# Mutating an antibody Fv against a DUF3168 domain-containing protein

The chemical problem at this site was a polar surface with mixed charges. On the target, a DUF3168 domain-containing protein, a helix set acidic and basic side chains close together, then ran into a glycine-containing loop and a short strand. An antibody Fv had to pair with those groups well enough to pay for stripping away their water. All structures and binding effects described here were computed, and none was measured in a laboratory.

Target: MTGQQAITEICKMLDAGNVGIQIFKNRREVNFSGSEYIVVNHLPFPQECGLQEGYANINIHAKDTDTGEPDSGRIDQISALVLPLFKETEDAEGNIYTARLGAEFSLYDDSFVPDEDGTSYQNFKIKVTYYN

Starting Fv: VH: EVKLVESGPELKKPGETVKISCKASGFTDDTLYMNWVKQAPGKGLKWMGWIRMATGETTYADDFKGRFAFSLETSASTAYLQINNLKNEDTATYFCARGTGPHSGFAYWGQGTTLTVSS VL: DIVMTQAPATLSVTPGDRVSLSCRASQSVDIYLYWYQQKSHESPRLLLKYATESISGIPSRFSGSGSGSDFTLTINSVEPEDVGMYYCQNNLNQRSTFGGGTKLEIK

Computed backbone of the complex, before any changes:
């Protein structure tokens, strides 16, 4: 599995999960003028034999409030639609993930990034466990 | 069973108003979009816009701003297409259609409502 | 709005032929491209989603390829029941647009 294949699948999961906002693969479109959107990209995906781990980013962007603060309420609303998409299965060891394309997609961590251009974003890092 | 059922055929005169219904059944998700699609006789499919079933928010294609209005009756899971001041060019089959997400294709289609506008 | 251009306008074929229908977008639509079949006096039927993905209940002879702005629907072995109109559709920005269609007919 390549990183591009993994993020394509993540984009499909977000669309089927009815997140309801624009989703971009790799980067935002240059001409996009909307106030909220998601960007899905990935870190390096190892291509060795056997069980591998790669990481993808789900970045939820929303315009800051009229006072210049992050719109945490709107980001929380969108996050509540995204997080369950990666929690379809709990195994006997208590691991929580979603299986697609023979790989396991799970929430790894999250971070919040205030932005300098009047938008801020919530990052969800997705661990992708796959066989080569 | 998930299905879309539209109201029956309409015969109208220019200047009149028509209201076409589309009843959704088997859908439990209020985040879905109901799309309207026009097909004039012998012509292709033309997207008219959508209404968000949860909120009543609407978007219209440029050619359908003005005389066209989408609405809904949430208690009956029914969307409506209203066409005011009917013209001969409004003669077409009108479909309601929806997918499973905001960027998805339209997996579900109504049977189409045939509208004939003639003097 | 994104303009979807389909070619050819009409395709006349013999049963068993492998055929390809072209769809081109005026700008990138990424993966948000869909194919429909419409038979005479019927509602459109979704054949493929996300440009290339099969749908349960659709014959395996229908396949899609492409991404971005250039897409192809391939029918590996045309059957007489495949006669009808074929449309591509983009839904990248929640403002959907359809191509003009390709008519498939039997010689």
């Amino acid at each position: 599995m390549t990183g591009q294949q993994a993020i394509t699948e993540i984009c499909k999961m977000l669309d089927a999960g009815n997140v309801g906002i624009q989703i971009f693969k790799n980067r935002r479109e240059v001409n996009f003028s909307g106030s909220e959107y998601i960007v899905v990209n990935h870190l390096p995906f190892p291509q060795e034999c056997g069980l591998q781990e790669g990481y993808a980013n789900i970045n939820i962007h929303a315009k800051d409030t009229d006072t210049g603060e992050p719109d945490s309420g709107r980001i929380d609303q969108i996050s509540a639609l995204v997080l369950p998409l990666f929690k379809e299965t709990e195994d006997a060891e208590g691991n929580i993930y979603t299986a697609r394309l023979g790989a396991e997609f799970s929430l790894y961590d999250d971070s919040f990034v205030p932005d300098e251009d009047g938008t801020s974003y919530q990052n969800f890092k997705i661990k992708v466990t796959y066989y080569n | 069973e998930v299905k879309l059922v539209e109201s029956g055929p309409e015969l109208k005169k220019p200047g009149e108003t028509v209201k076409i219904s589309c009843k959704a059944s088997g859908f439990t998700d209020d985040t879905l979009y109901m799309n309207w699609v026009k097909q004039a006789p012998g012509k292709g499919l033309k997207w008219m816009g959508w209404i968000r079933m949860a909120t009543g928010e609407t978007t219209y294609a440029d050619d359908f701003k003005g005389r066209f209005a989408f609405s809904l009756e949430t208690s009956a899971s029914t969307a409506y297409l209203q066409i005011n001041n009917l013209k001969n060019e409004d003669t077409a089959t009108y479909f309601c259609a929806r997918g499973t997400g905001p960027h998805s294709g339209f997996a579900y289609w109504g049977q189409g409502t045939t509208l004939t506008v003639s003097s | 709005d994104i303009v979807m251009t389909q070619a050819p306008a009409t395709l006349s074929v013999t049963p068993g032929d492998r055929v390809s229908l072209s769809c081109r977008a005026s700008q990138s639509v990424d993966i948000y491209l869909y194919w429909y079949q419409q038979k005479s006096h019927e509602s459109p039927r979704l054949l493929l989603k996300y440009a290339t993905e099969s749908i349960s209940g659709i014959p395996s002879r229908f396949s899609g390829s492409g991404s971005g702005s250039d897409f192809t629907l391939t029918i590996n072995s045309v059957e007489p029941e495949d006669v009808g109109m074929y449309y591509c559709q983009n839904n990248l920005n929640q403002r959907s647009t359809f191509g003009g269609g390709t008519k498939l007919e039997i010689k």

Numbering is sequential along each chain and follows no antibody scheme.

In the starting model, heavy-chain CDR-H3 made backbone hydrogen bonds from H103 and S104 to target D15, while its P102 lay against target G20. Light-chain I31, Y50 and E53 gathered around target K12, and light-chain D30 paired with target K25. Each round was built on the working design, meaning the best one so far.

## Round 1: heavy-chain Y33F

Y33, in CDR-H1, only grazed target G20. With phenylalanine there, predicted binding was essentially unchanged, and the starting Fv remained the working design.

F33 made the same faint contact, and heavy-chain S104 gained a hydrogen bond to target D15. The tyrosine hydroxyl apparently contributed little.

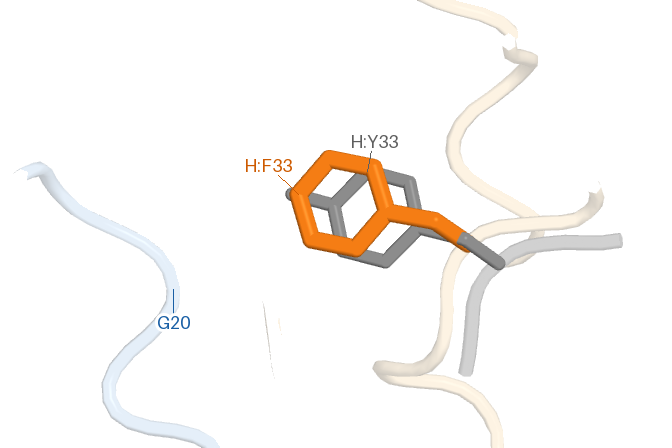
Heavy-chain Y33F beside target G20, with the old side chain in gray, the new one in orange and target residues in blue. Each close-up shows one of several predicted models, with close polar atoms joined by dashes; the description keeps to bonds found in a majority of the models.

## Round 2: light-chain D30R/Y32L/Y50Q

D30 formed the salt bridge with target K25, and Y32 brushed target C11. Y50, in CDR-L2, rested against target K12 and hydrogen-bonded to target D15. The triple mutant scored far below the working design and was dropped.

It could not be placed reliably on the target, so its contacts were unknown. Arginine would have faced a lysine with like charge, and two aromatic rings were gone, but the round could not separate these effects.

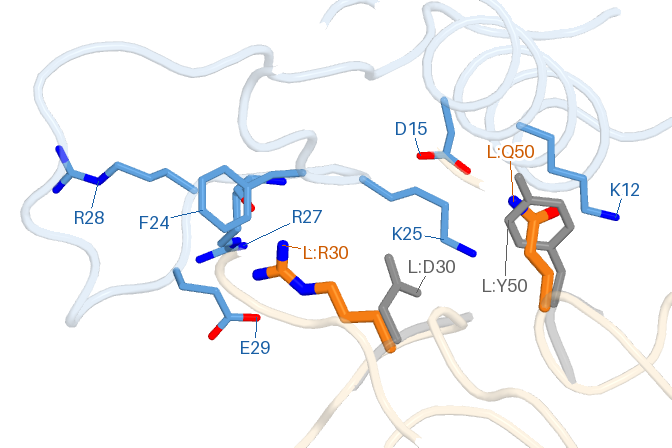
Light-chain D30R and Y50Q, laid onto the earlier design's pose, near target K12, D15 and K25.

## Round 3: light-chain Y32K

This mutation changed only the CDR-L1 tyrosine that brushed target C11. Computed binding went down sharply, and the tyrosine stayed.

No dependable pose emerged, and so faint a contact did not explain so large a loss. The ring may have supported its own loop, or the added positive charge may have been unwelcome near target K25.

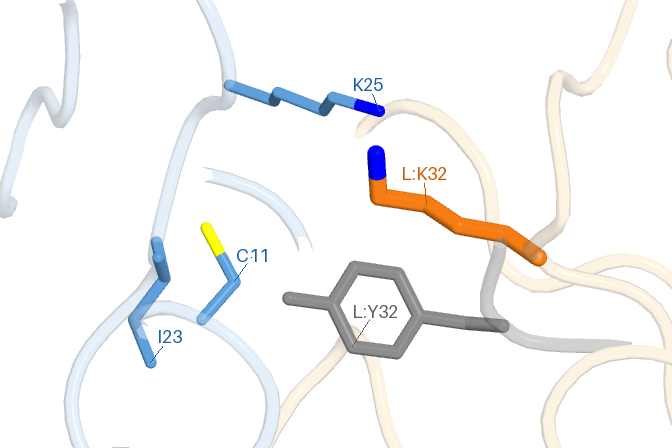
Light-chain Y32K with target C11, I23 and K25.

## Round 4: heavy-chain T31N/Y33L/H103Y

T31 and Y33 made glancing contacts with target N18 and G20, respectively. H103 leaned on target I23 and hydrogen-bonded through its backbone to target D15. The variant was a poorer predicted binder and was set aside.

Its placement was uncertain. Tyrosine might have crowded position 103, or leucine might have replaced the flat ring at 33 badly, but no single mutation could be blamed.

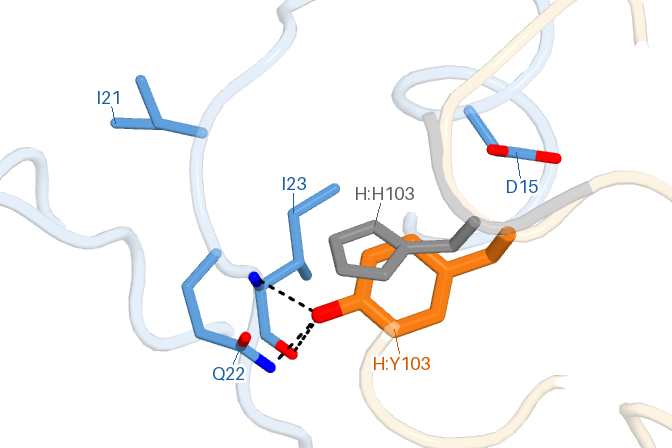
Heavy-chain H103Y with target D15, I21, Q22 and I23.

## Round 5: light-chain D30L

Here the aspartate paired with target K25 was replaced on its own. Predicted binding was much weaker, so D30 was retained.

The model gave no trustworthy complex. Leucine is branched like aspartate but offers a lysine neither charge nor a hydrogen bond acceptor, so loss of the salt bridge was the likely cause.

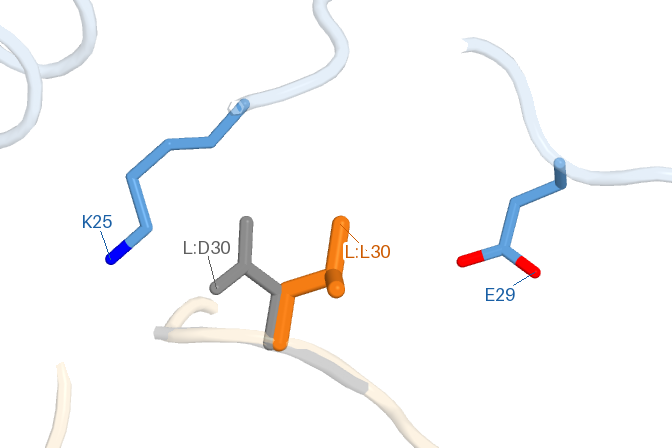
Light-chain D30L, laid onto the earlier design's pose, near target K25 and E29.

## Round 6: light-chain D30P/Y32F

These mutations replaced the partner of target K25 and the tyrosine skimming target C11. Predicted binding was greatly reduced, and the working design stayed as it was.

Again the pose was unresolved. Proline removed the charge and would have constrained the loop backbone, in keeping with the other losses at position 30. Whether Y32F was tolerable alone remained unknown.

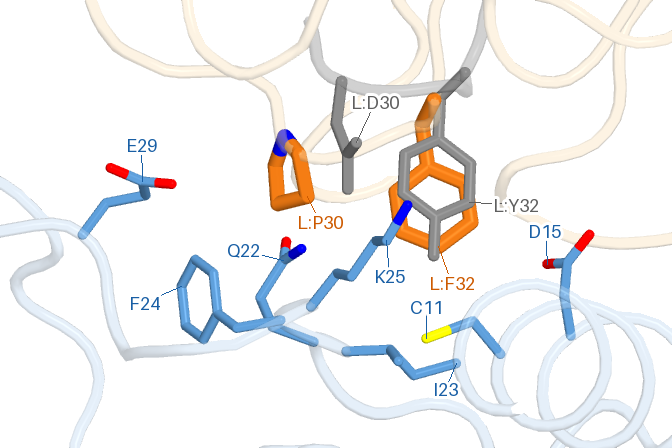
Light-chain Y32F and D30P with target residues including C11, I23 and K25.

## Round 7: heavy-chain G101Y

G101, in CDR-H3, made only slight contact with target D15 and N18. The tyrosine variant scored well below the working design and was discarded.

With no reliable pose, the reason could only be inferred. Glycine fits tight spaces and adopts backbone angles that other residues resist, so a large ring could have collided with the target or distorted the loop.

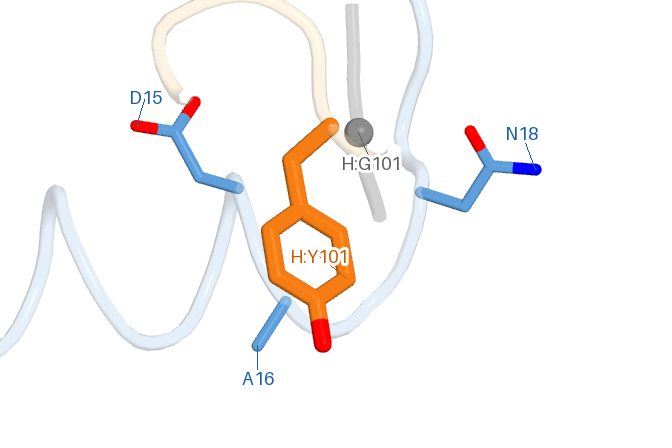
Heavy-chain G101Y with target D15, A16 and N18.

## Round 8: heavy-chain Y33F and light-chain I31V

Heavy-chain Y33 grazed target G20, while light-chain I31 sat against target T8 and K12 on the helix. Computed binding went up, and this pair entered the working design.

F33 and V31 kept those contacts, and heavy-chain H103 now also packed against target D15. Because Y33F alone had been neutral, the gain probably came from I31V or from the combination. Valine keeps isoleucine's branching with one carbon fewer, which may have let the Fv settle more comfortably against the helix.

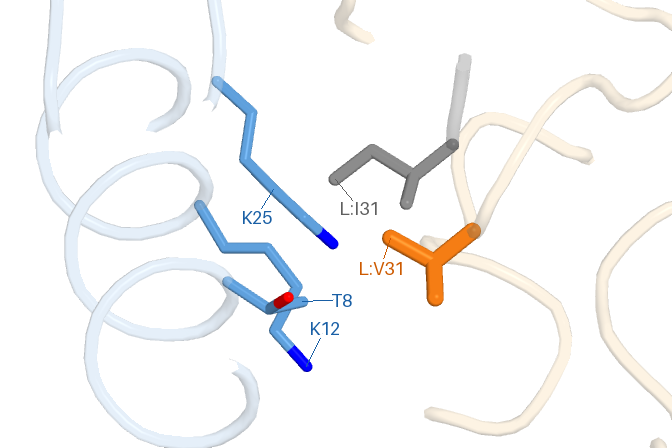
Light-chain I31V with target T8, K12 and K25.

## Round 9: heavy-chain H103Q

By now H103 packed against target D15 and I23. It also hydrogen-bonded to target Q22 and the backbone of I23, besides its own backbone bond to D15. Glutamine left predicted binding about the same and was not adopted here.

Q103 kept the bonds to D15 and Q22 but lost the packing and the I23 bond. Light-chain N93 gained a hydrogen bond to target Q22, while light-chain Q94 stopped packing against it. These changes may have roughly cancelled.

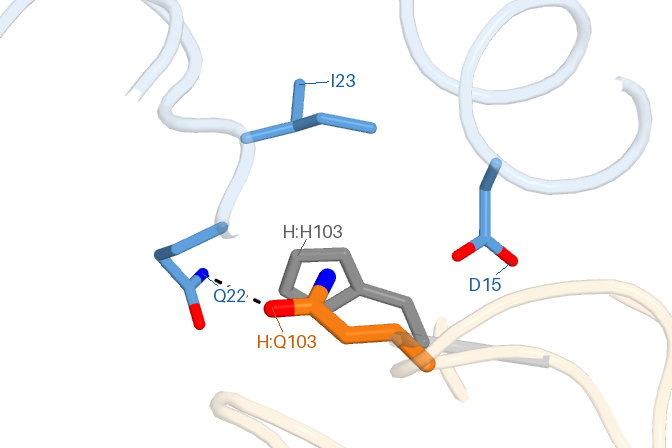
Heavy-chain H103Q with target D15, Q22 and I23.

## Round 10: heavy-chain L32G/A54G/H103Q

L32 lay against target N18, and A54, in CDR-H2, had no persistent target contact. H103 still engaged target D15, Q22 and I23. This combination was a better predicted binder and became the working design.

Neither glycine held a steady contact with the target. Q103 kept the backbone bond to D15 and the bond to the I23 backbone, while light-chain N93 gained hydrogen bonds to target Q22 and E29. Since H103Q alone had made no difference, one or both glycines probably mattered, perhaps by letting the loops relax. Their shares could not be separated.

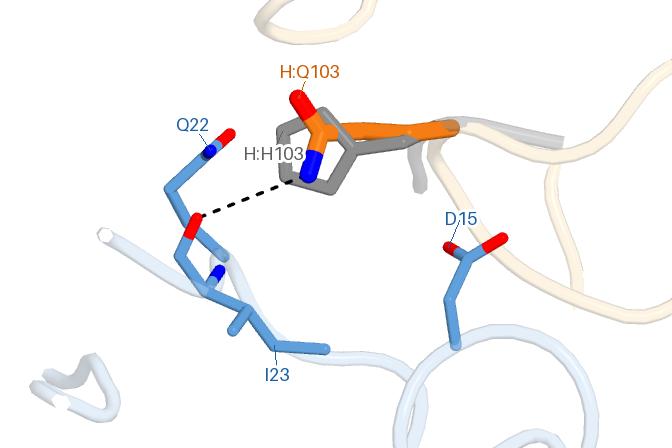
Heavy-chain H103Q with target D15, Q22 and I23.

## Round 11: heavy-chain F33A/R52F and light-chain Y32K

Heavy-chain F33 skimmed target G20. Heavy-chain R52 hydrogen-bonded to the G20 backbone, though it also sat near the like-charged target R74. Light-chain Y32 brushed target C11. Computed binding fell steeply, and none of these mutations was kept.

No convincing pose was found. Y32K had already caused a large loss alone and could have accounted for this one, so the round said little about the heavy-chain mutations.

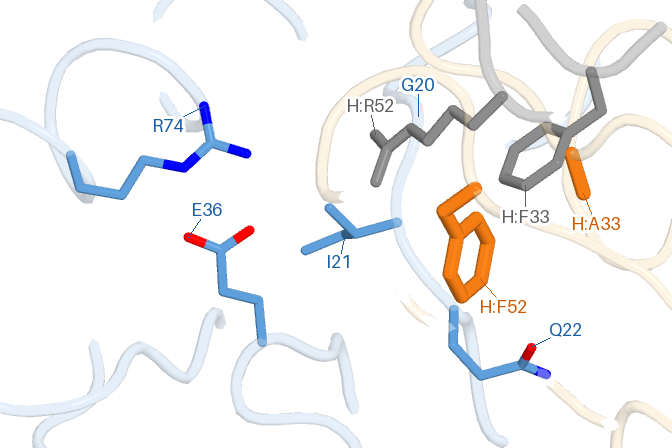
Heavy-chain R52F and F33A with target residues including G20, I21 and R74.

## Round 12: heavy-chain F33L/P102L/Q103Y

F33 touched target G20 lightly, P102 packed against it, and Q103 hydrogen-bonded to target D15 and the I23 backbone. Predicted binding was far weaker, leaving the working design in place.

This variant also lacked a dependable pose. Leucine at 33 and tyrosine at 103 had appeared together in round 4, so either might have been at fault. Removing the proline could also have loosened CDR-H3.

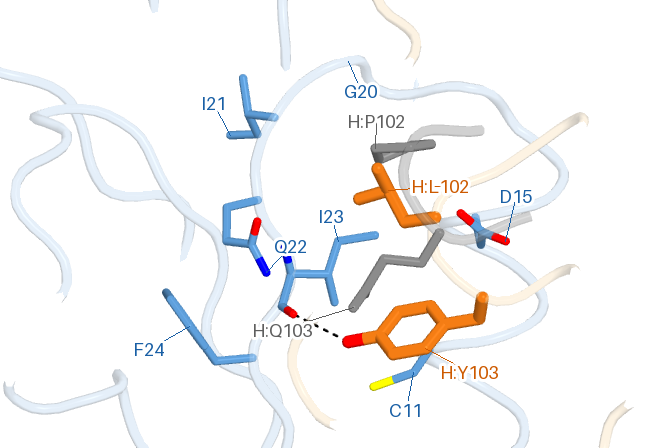
Heavy-chain Q103Y and P102L with target residues including D15, G20 and I23.

## Round 13: heavy-chain T100E

T100, in CDR-H3, lightly touched target D15, A16 and N18. Predicted binding was improved with glutamate, which was carried forward.

E100 made the same marginal contacts, so they did not explain the gain, particularly with an acid placed near D15. Possibly the branched threonine had suited the loop's conformation poorly.

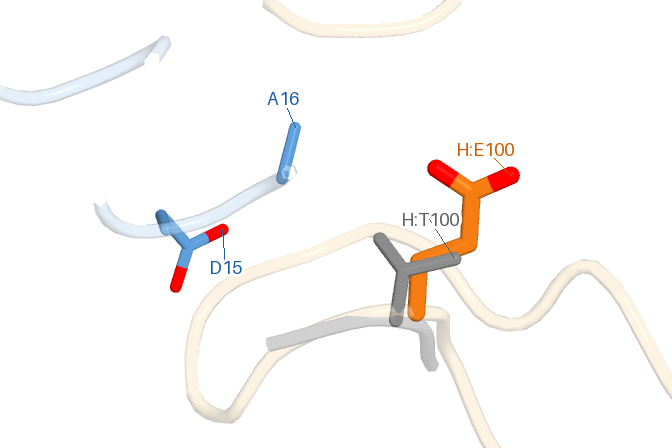
Heavy-chain T100E with target D15 and A16.

## Round 14: heavy-chain E100P

The new glutamate still only skimmed target D15, A16 and N18. The proline variant scored above the working design and replaced it.

P100 packed against target A16. Heavy-chain T31 gained backbone and side-chain hydrogen bonds to target N18, and heavy-chain F33 closed onto target G20, although heavy-chain R52 lost its bond to that glycine. Proline probably stiffened the loop while offering alanine a small nonpolar surface. Since both glutamate and proline improved on threonine, loop shape was a more plausible explanation than charge.

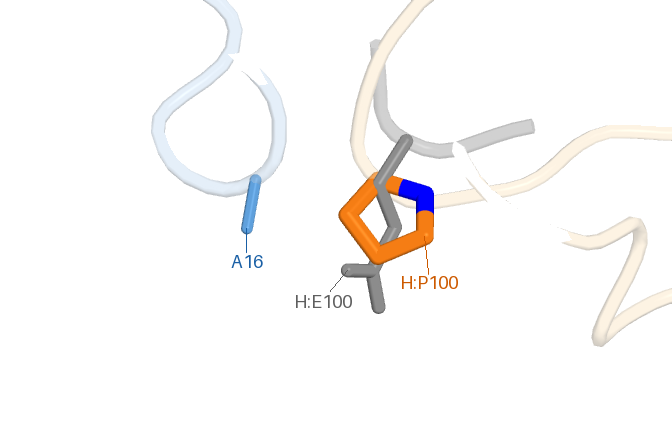
Heavy-chain E100P with target A16.

## What the predictions favored at this site

The best design came from round 14 and carried heavy-chain L32G/Y33F/A54G/T100P/H103Q and light-chain I31V. Its predicted binding was far stronger than that of the starting Fv, and its interface was modelled with confidence.

Final Fv: VH: EVKLVESGPELKKPGETVKISCKASGFTDDTGFMNWVKQAPGKGLKWMGWIRMGTGETTYADDFKGRFAFSLETSASTAYLQINNLKNEDTATYFCARGPGPQSGFAYWGQGTTLTVSS VL: DIVMTQAPATLSVTPGDRVSLSCRASQSVDVYLYWYQQKSHESPRLLLKYATESISGIPSRFSGSGSGSDFTLTINSVEPEDVGMYYCQNNLNQRSTFGGGTKLEIK

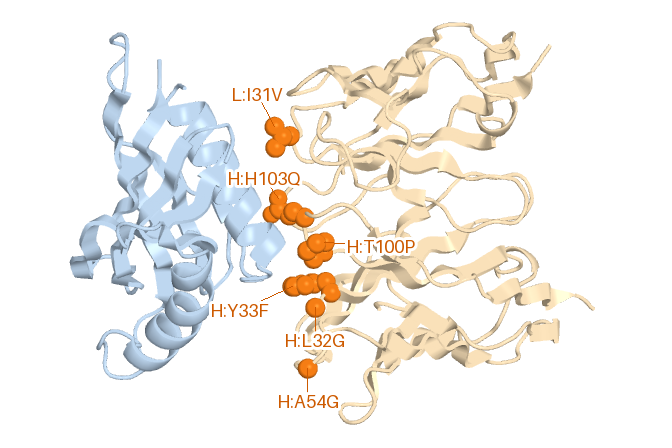
The final complex, with the target in pale blue, the Fv in pale orange and side chains that differ from the start as orange spheres.

On the light chain, the predictions favored acids facing the target's lysines: D30 for K25, and E53 for K12, although E53 was never varied and sat near the like-charged target E9. Compact V31 covered target T8 and K12, and the Y50 ring also lay against K12. Polar light-chain N93 bonded to target Q22 and E29, and light-chain Q94 to the backbone of target I21.

On the heavy chain, the favored CDR-H3 had prolines at 100 and 102 against target A16 and G20, with glycine between them. This loop presented the backbone of Q103 and S104, plus the serine hydroxyl, to target D15. In CDR-H1, T31 supplied hydrogen bonds to target N18, and F33 a flat ring over G20.

The clearest things to avoid, according to the predictions, were losing the acid at light-chain 30, placing lysine at light-chain 32 and adding a large ring at heavy-chain 101. Leucine at heavy-chain 33 and tyrosine at heavy-chain 103 were also suspect, though neither was tested alone.